Substitutions in a nanobody against a bacterial AlpA family transcriptional regulator

Target sequence: MADQAPTEERADDAPEKDEEEQRSTIYMLWPEVMRESTLSKTVIQRLMKRGKFPLPVQLSPNRVAWVRSEFEEWDEAKKRERALEVEAA

Starting nanobody, numbered sequentially along the chain: QVQLVESGGGLVQAGGSLRLSCAASGRASSIQLTGWFRQAQGKEREFVATINRIDGSTYYTNSVKGRFTISRDDATNTVYLQMNSLKPEDTAIYYCAAGLFAFDSGGRRPSDYSYWGQGTQVTVSS

Co-folded model of the target and the binder:
Amino acid sequence: MADQAPTEERADDAPEKDEEEQRSTIYMLWPEVMRESTLSKTVIQRLMKRGKFPLPVQLSPNRVAWVRSEFEEWDEAKKRERALEVEAA
Amino acid sequence: QVQLVESGGGLVQAGGSLRLSCAASGRASSIQLTGWFRQAQGKEREFVATINRIDGSTYYTNSVKGRFTISRDDATNTVYLQMNSLKPEDTAIYYCAAGLFAFDSGGRRPSDYSYWGQGTQVTVSS
């Protein structure tokens, strides 16, 4: 019961701790989506026009964002596609 | 997120018609692919038809081509399966399935879909 909560980081390490601010846990903006998918904006826009990438939500007139869990489902679906190809062969 | 409710199943004589509905709720605007699968007693679930909401493309399994039509009403987030010229071998539980995106596989495999309804029974008597 003597767990103390207020240690800033660092019971462990890793240098990821000096930091880090928290990004939104619900939404991803363009820079994060491009970075995490490794796709350019042009490629993502083309995929969206064909129904092959998650659609963004309009958060305000000037901001769109992707729902993080939907992006994660897209990523998992790409991984499943690879697994199905291996099983079918 | 997304909940799917099928309706429109029932008992019909061979040669008859039924229209199944799949109403989506929750984050339904995120759905880009909707399909119908069916499972007859003692058999594996099989693909029937699918529609891509974004580009409008459709695909059907061969045994239903010309008899079944999949369509979507954008205003109500509802997908329909119009089934004409029904045969006893169409008897099955019909499942609606939804995916957030389409892949090159075309939506013919159950693993292409993330959300599933509970099914509606279609029974075609001779």

The structures and binding effects described here may be plausible, but all are computed predictions and none is measured.

Design 1. How does F103W, in the nanobody's CDR3, compare with the starting sequence, which is the first incumbent?

Result: It ranks lower. F103 lies against A77, K78 and E81 on a target helix, whereas with tryptophan the model cannot place the binder reliably. The larger indole may be too bulky for this site. The incumbent stays.

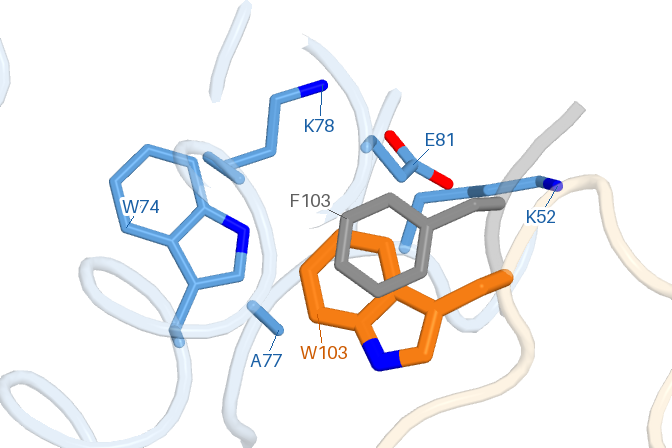
F103W beside target K52, W74, A77, K78 and E81, with the old side chain gray, the new one orange and target residues blue. In every panel, a dashed line is a polar contact in that particular model; some don't hold up in repeat predictions, and the text doesn't count them.

Design 2. What does the CDR3 substitution R109L do?

Result: The calculation disfavors it. R109 only grazes target L84, and although leucine might seem a natural partner there, no dependable complex emerges. So faint a contact does not explain the loss.

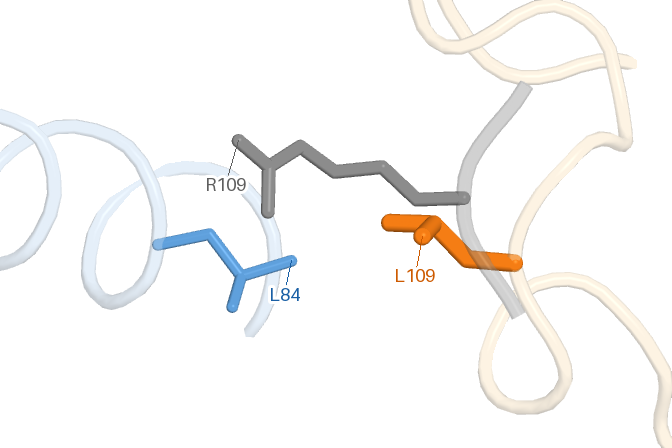
R109L near target L84.

Design 3. How does R27Y/A102W, spanning CDR1 and CDR3, fare?

Result: This design is less likely to bind, by the model. In the incumbent, R27 brushes target V67 and E70, and the backbone of A102 hydrogen-bonds to that of target G51. The variant's position on the target is uncertain. Tryptophan could crowd the close approach of the two backbones, but the loss of arginine near an acidic residue could also matter.

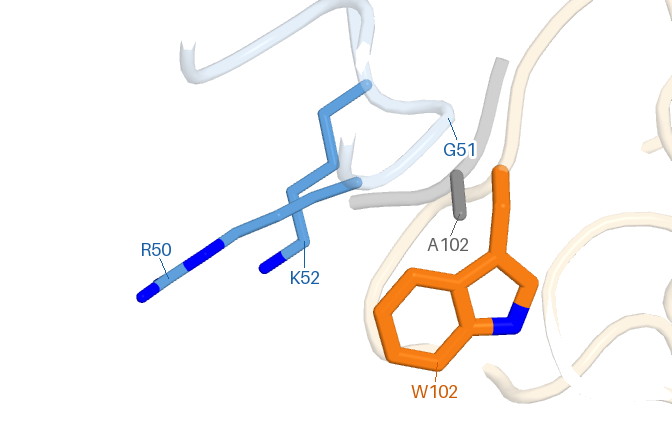
A102W with target R50, G51 and K52.

Design 4. What follows from F103L/S111A, both in CDR3?

Result: The pair ranks higher and becomes the incumbent. L103 keeps the phenylalanine's contacts with target A77 and E81 but leaves K78. Neighboring binder residue D104 gains a salt bridge to that lysine and a backbone hydrogen bond to target E81. A111 retains the hydrogen bond to target R80, which uses the binder's backbone and needs no serine hydroxyl. A smaller residue at 103 may let the loop settle against the helix, though neither substitution is tested alone.

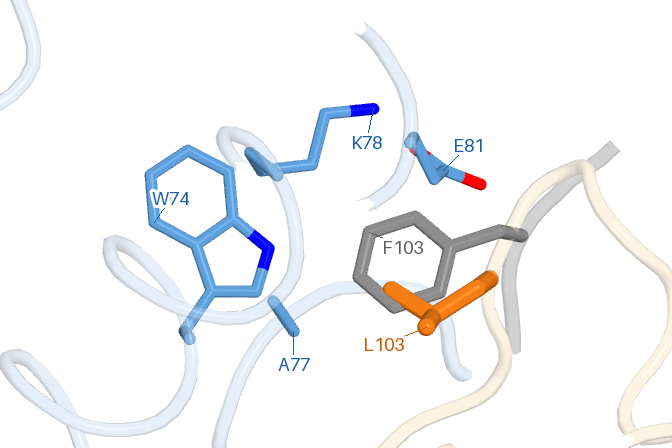
F103L against target W74, A77, K78 and E81.

Design 5. Where does I54L/A111Y, in CDR2 and CDR3, stand against the new incumbent?

Result: It ranks far lower, and the model finds no trustworthy binding arrangement. Binder I54 normally rests on target K49, R50 and G51, while A111 bonds to target R80 through its backbone. Moving the branch point at 54 could spoil the fit, or a tyrosine ring at 111 could obstruct the backbone's approach. The two effects cannot be separated.

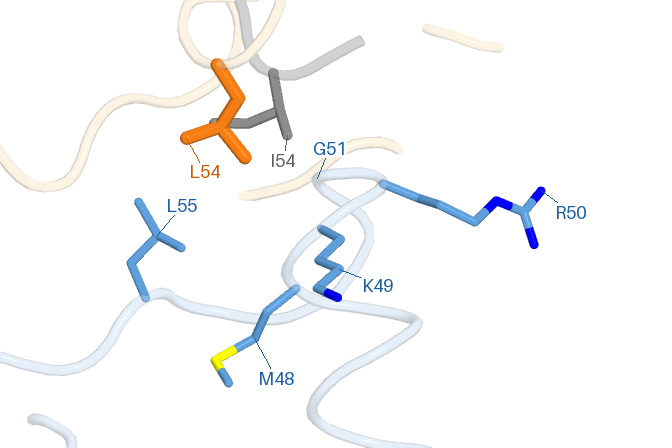
I54L beside target M48, K49, R50, G51 and L55.

Design 6. What is the effect of Q32F in CDR1 together with L100P/F101Y in CDR3?

Result: The calculation strongly disfavors Q32F/L100P/F101Y and leaves its placement unresolved. In the incumbent, Q32 contacts target G51 and L55 and hydrogen-bonds to the backbone of target F53. L100 leans on target E70, and F101 nestles among target K52, F53, P54, E73, W74 and A77. Each substitution carries a risk: phenylalanine cannot make the glutamine's hydrogen bond, proline restricts the backbone, and tyrosine brings a hydroxyl into a largely nonpolar site.

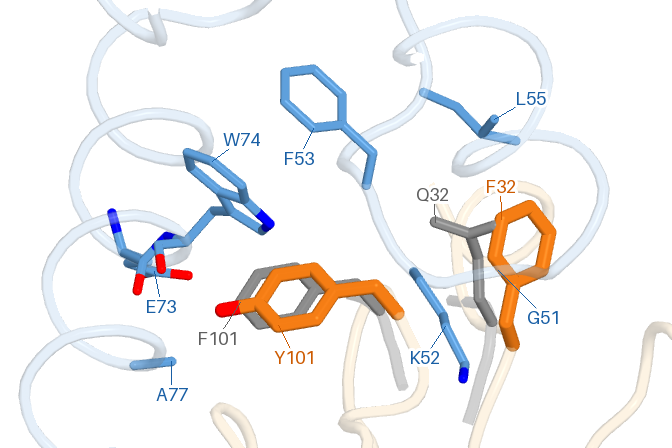
F101Y and Q32F among target G51, K52, F53, L55, E73, W74 and A77.

Design 7. How does I54W/F101Q/D104E compare?

Result: By the model, it is much less likely to bind. No reliable complex forms, so only the old contacts offer clues. Tryptophan adds bulk where I54 meets target K49 through G51, and glutamine removes the ring that sits by target F53, P54 and W74. Glutamate keeps the charge of D104 but lengthens its reach, which may misalign the salt bridges to target K52 and K78. Any of these could account for the drop.

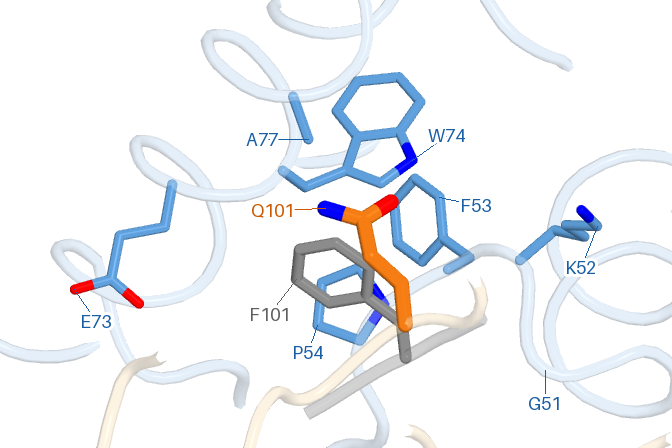
F101Q with target G51, K52, F53, P54, E73, W74 and A77.

Design 8. What happens with L100M/D104G/S105G, all in CDR3?

Result: The design ranks below the incumbent. M100 gives up the leucine's contact with target E70 and only skims E73. G104 keeps the backbone hydrogen bond to target E81 but loses the salt bridges to target K52 and K78, and G105 loses the serine's faint touch on E81. The missing charge pairs are a plausible cause, and adjacent glycines may also loosen the loop.

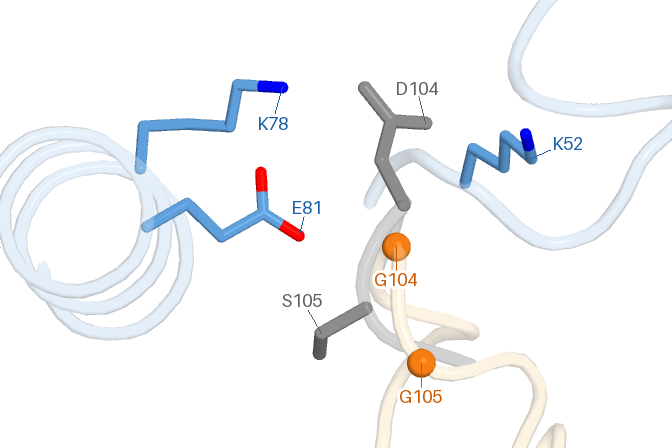
D104G and S105G near target K52, K78 and E81.

Design 9. How does the calculation treat D104Y/S105K/S114H, also in CDR3?

Result: It is heavily disfavored, with no well-defined position on the target. S105 and S114 have only marginal contacts, with target E81 and E73 respectively, while D104 pairs with target K52 and K78. Replacing that acid with a large neutral ring and putting a lysine next door probably suits this basic patch poorly, although no single substitution can be blamed.

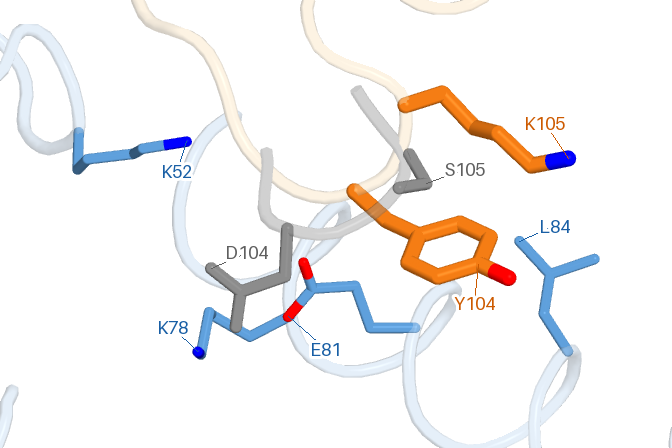
D104Y and S105K with target K52, K78, E81 and L84.

Design 10. What does A102V do on its own?

Result: It makes binding less likely, by the model. V102 preserves the backbone hydrogen bond with target G51 and adds side-chain contact there, while binder D104 comes close to the like-charged target E85. The branched side chain may nudge the loop into a less comfortable position. More contact does not necessarily make a better design.

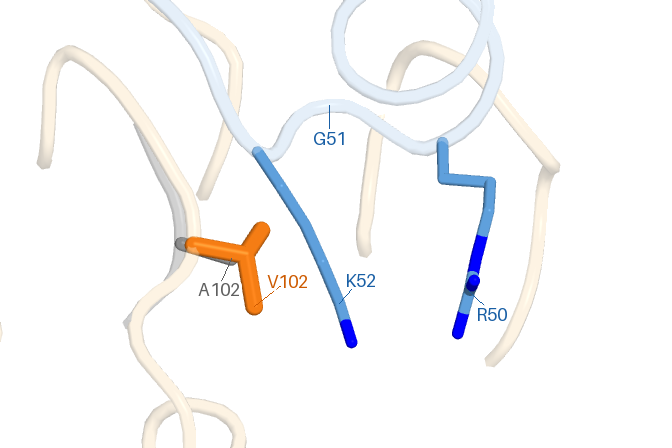
A102V beside target R50, G51 and K52.

Design 11. How does Y115R, late in CDR3, rank?

Result: It ranks higher and takes over as the incumbent. Y115 hydrogen-bonds to target E73 in the starting design, but has no consistent contact once F103L/S111A is present. R115 forms a salt bridge with E73, for which its long, positive side chain is well suited. That gain appears to outweigh the changes at binder D104, which loses its bridge to target K78 and moves near target E85.

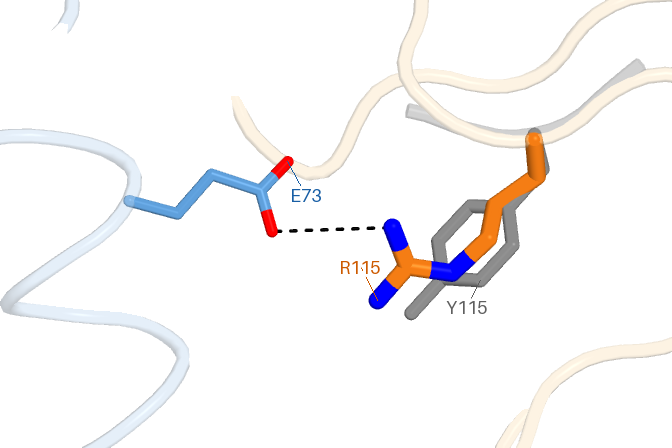
Y115R with target E73.

Design 12. What comes of I54V in CDR2?

Result: The ranking is essentially unchanged, and the incumbent keeps I54. Valine still rests on target R50 and G51 but no longer reaches K49. This suggests that the K49 contact contributes little and that a shorter side chain with the same branching is enough.

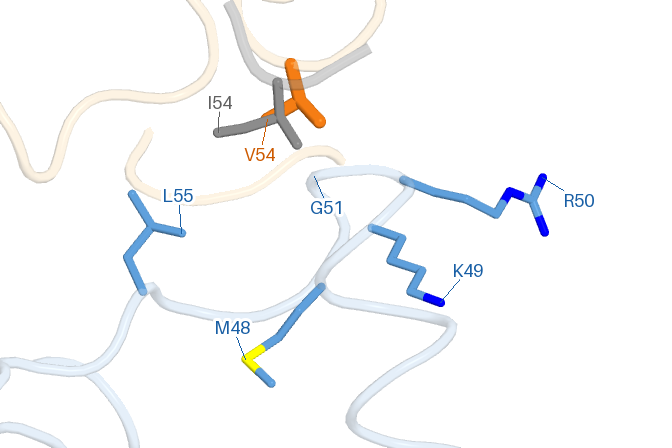
I54V beside target M48, K49, R50, G51 and L55.

Design 13. How does D104G fare by itself?

Result: The calculation disfavors it. Glycine retains the backbone hydrogen bond to target E81 and removes a negative charge from beside target E81 and E85. However, the salt bridge to target K52 disappears, and neither residue 104 nor binder L103 now lies against E81. The aspartate seems to be worth more than the repulsion it brings, through its charge pairing and perhaps by steadying the loop.

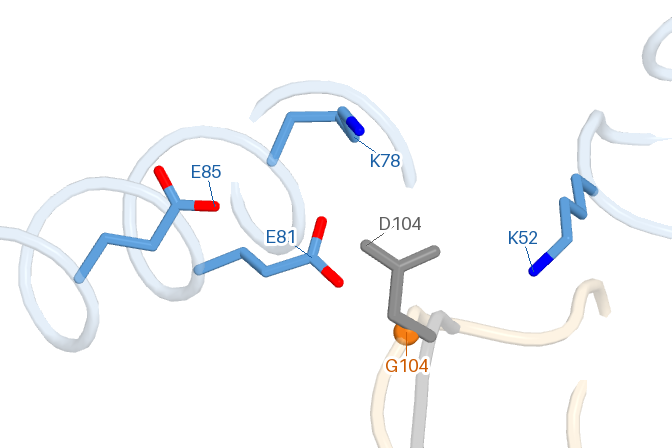
D104G among target K52, K78, E81 and E85.

Design 14. What is the outcome of A102D/D104S, which moves the acid along CDR3?

Result: It ranks lower. D102 keeps the backbone bond with target G51 and gains both a salt bridge and a backbone hydrogen bond to target K52. S104 merely brushes target K52 and E81, without the former hydrogen bond to E81. Elsewhere, binder L103 picks up target K78, but I54 loses target G51 and F101 loses target K52. Rebuilding the salt bridge from another position apparently does not make up for the disturbed contacts around it.

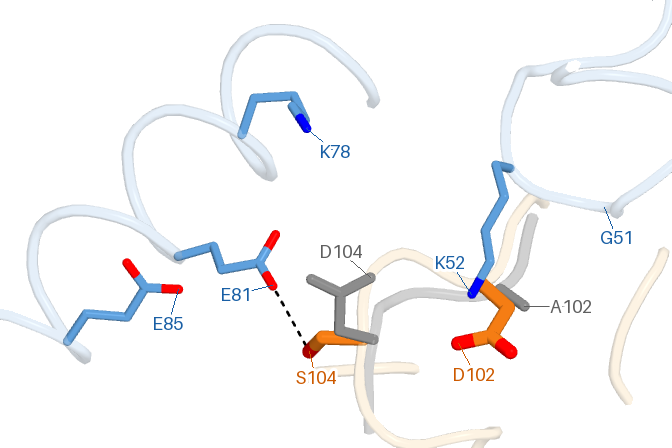
D104S and A102D with target G51, K52, K78, E81 and E85.

Design 15. Where does F101S/A102V place?

Result: It ranks far below the incumbent, and the model cannot settle on a complex. Serine is too small and polar to replace a ring that spans target K52, F53, P54, E73, W74 and A77. A102V, at the backbone bond with target G51, is less damaging alone in design 10. That points to the loss of F101, though the comparison involves an earlier incumbent.

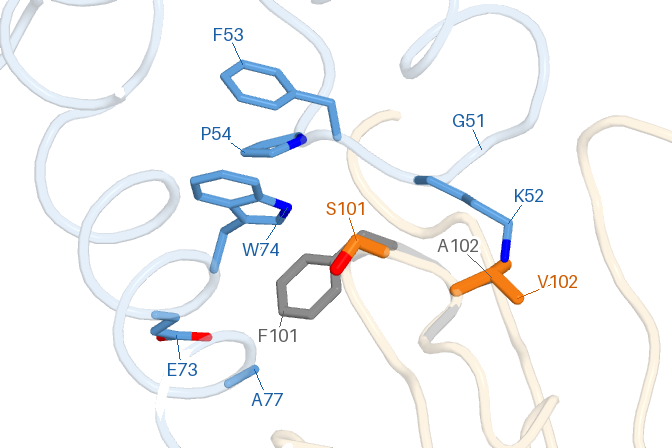
F101S and A102V among target G51, K52, F53, P54, E73, W74 and A77.

Design 16. What does L100I/S105N/S114N do in CDR3?

Result: The calculation favors it, and it becomes the incumbent. I100 keeps the contact with target E70 and extends to E73. N114 hydrogen-bonds to target E73, as S114 does by this stage, and also lies against it. N105, like the serine, only grazes target E81. Binder D104 stops pressing against E81 and is no longer close to target E85. A closer fit around E73 and less repulsion may both help, but the credit belongs to the combination.

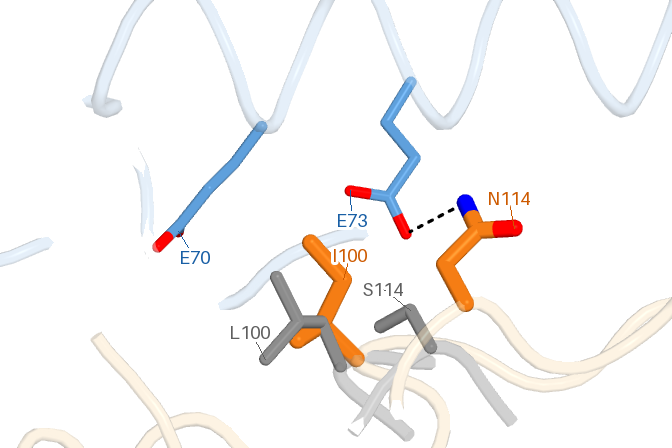
L100I and S114N with target E70 and E73.

Design 16 is the best overall. It carries L100I/F103L/S105N/S111A/S114N/Y115R and ranks far higher than the start, with a confidently predicted interface.

Final sequence: QVQLVESGGGLVQAGGSLRLSCAASGRASSIQLTGWFRQAQGKEREFVATINRIDGSTYYTNSVKGRFTISRDDATNTVYLQMNSLKPEDTAIYYCAAGIFALDNGGRRPADYNRWGQGTQVTVSS

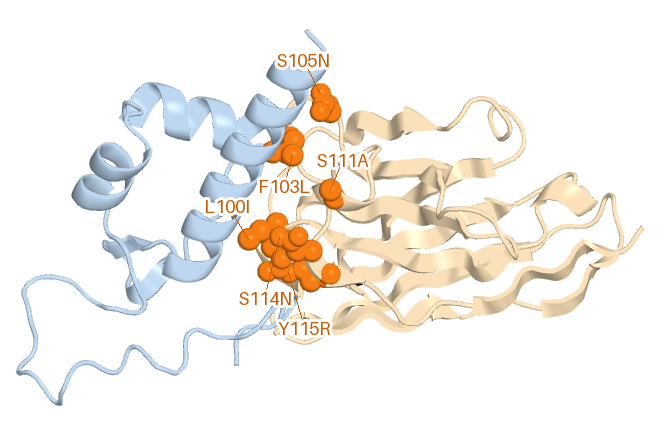
The whole final complex, with the target pale blue, the binder pale orange and side chains that differ from the start shown as orange spheres.

For this target, the predictions favor a binder whose CDR3 carries most of the interface. At its center is phenylalanine at 101, set between the target's K52–P54 loop and the helix bearing E73, W74 and A77. Every design that replaces it ranks far lower, though always with other substitutions present. Beside it, the model prefers alanine at 102 for the backbone pairing with target G51, leucine at 103 against target A77 (tested only with S111A), and aspartate at 104 to pair with target K52.

On the acidic face of the target helix, the calculation favors arginine at 115 opposite E73, a benefit shown by a single substitution. I100 and N114 add contact there as part of a favored combination, and binder R27 bridges to target E70 in the final model. Along the target's K49–L55 stretch, binder Q32 and N52 hydrogen-bond to the backbone of target F53 and R50 respectively, and either isoleucine or valine serves at binder position 54.

The predictions argue against added bulk at 102 or 103, removal of the acid at 104 or its transfer to 102, and leucine in place of R109, whose role remains unexplained.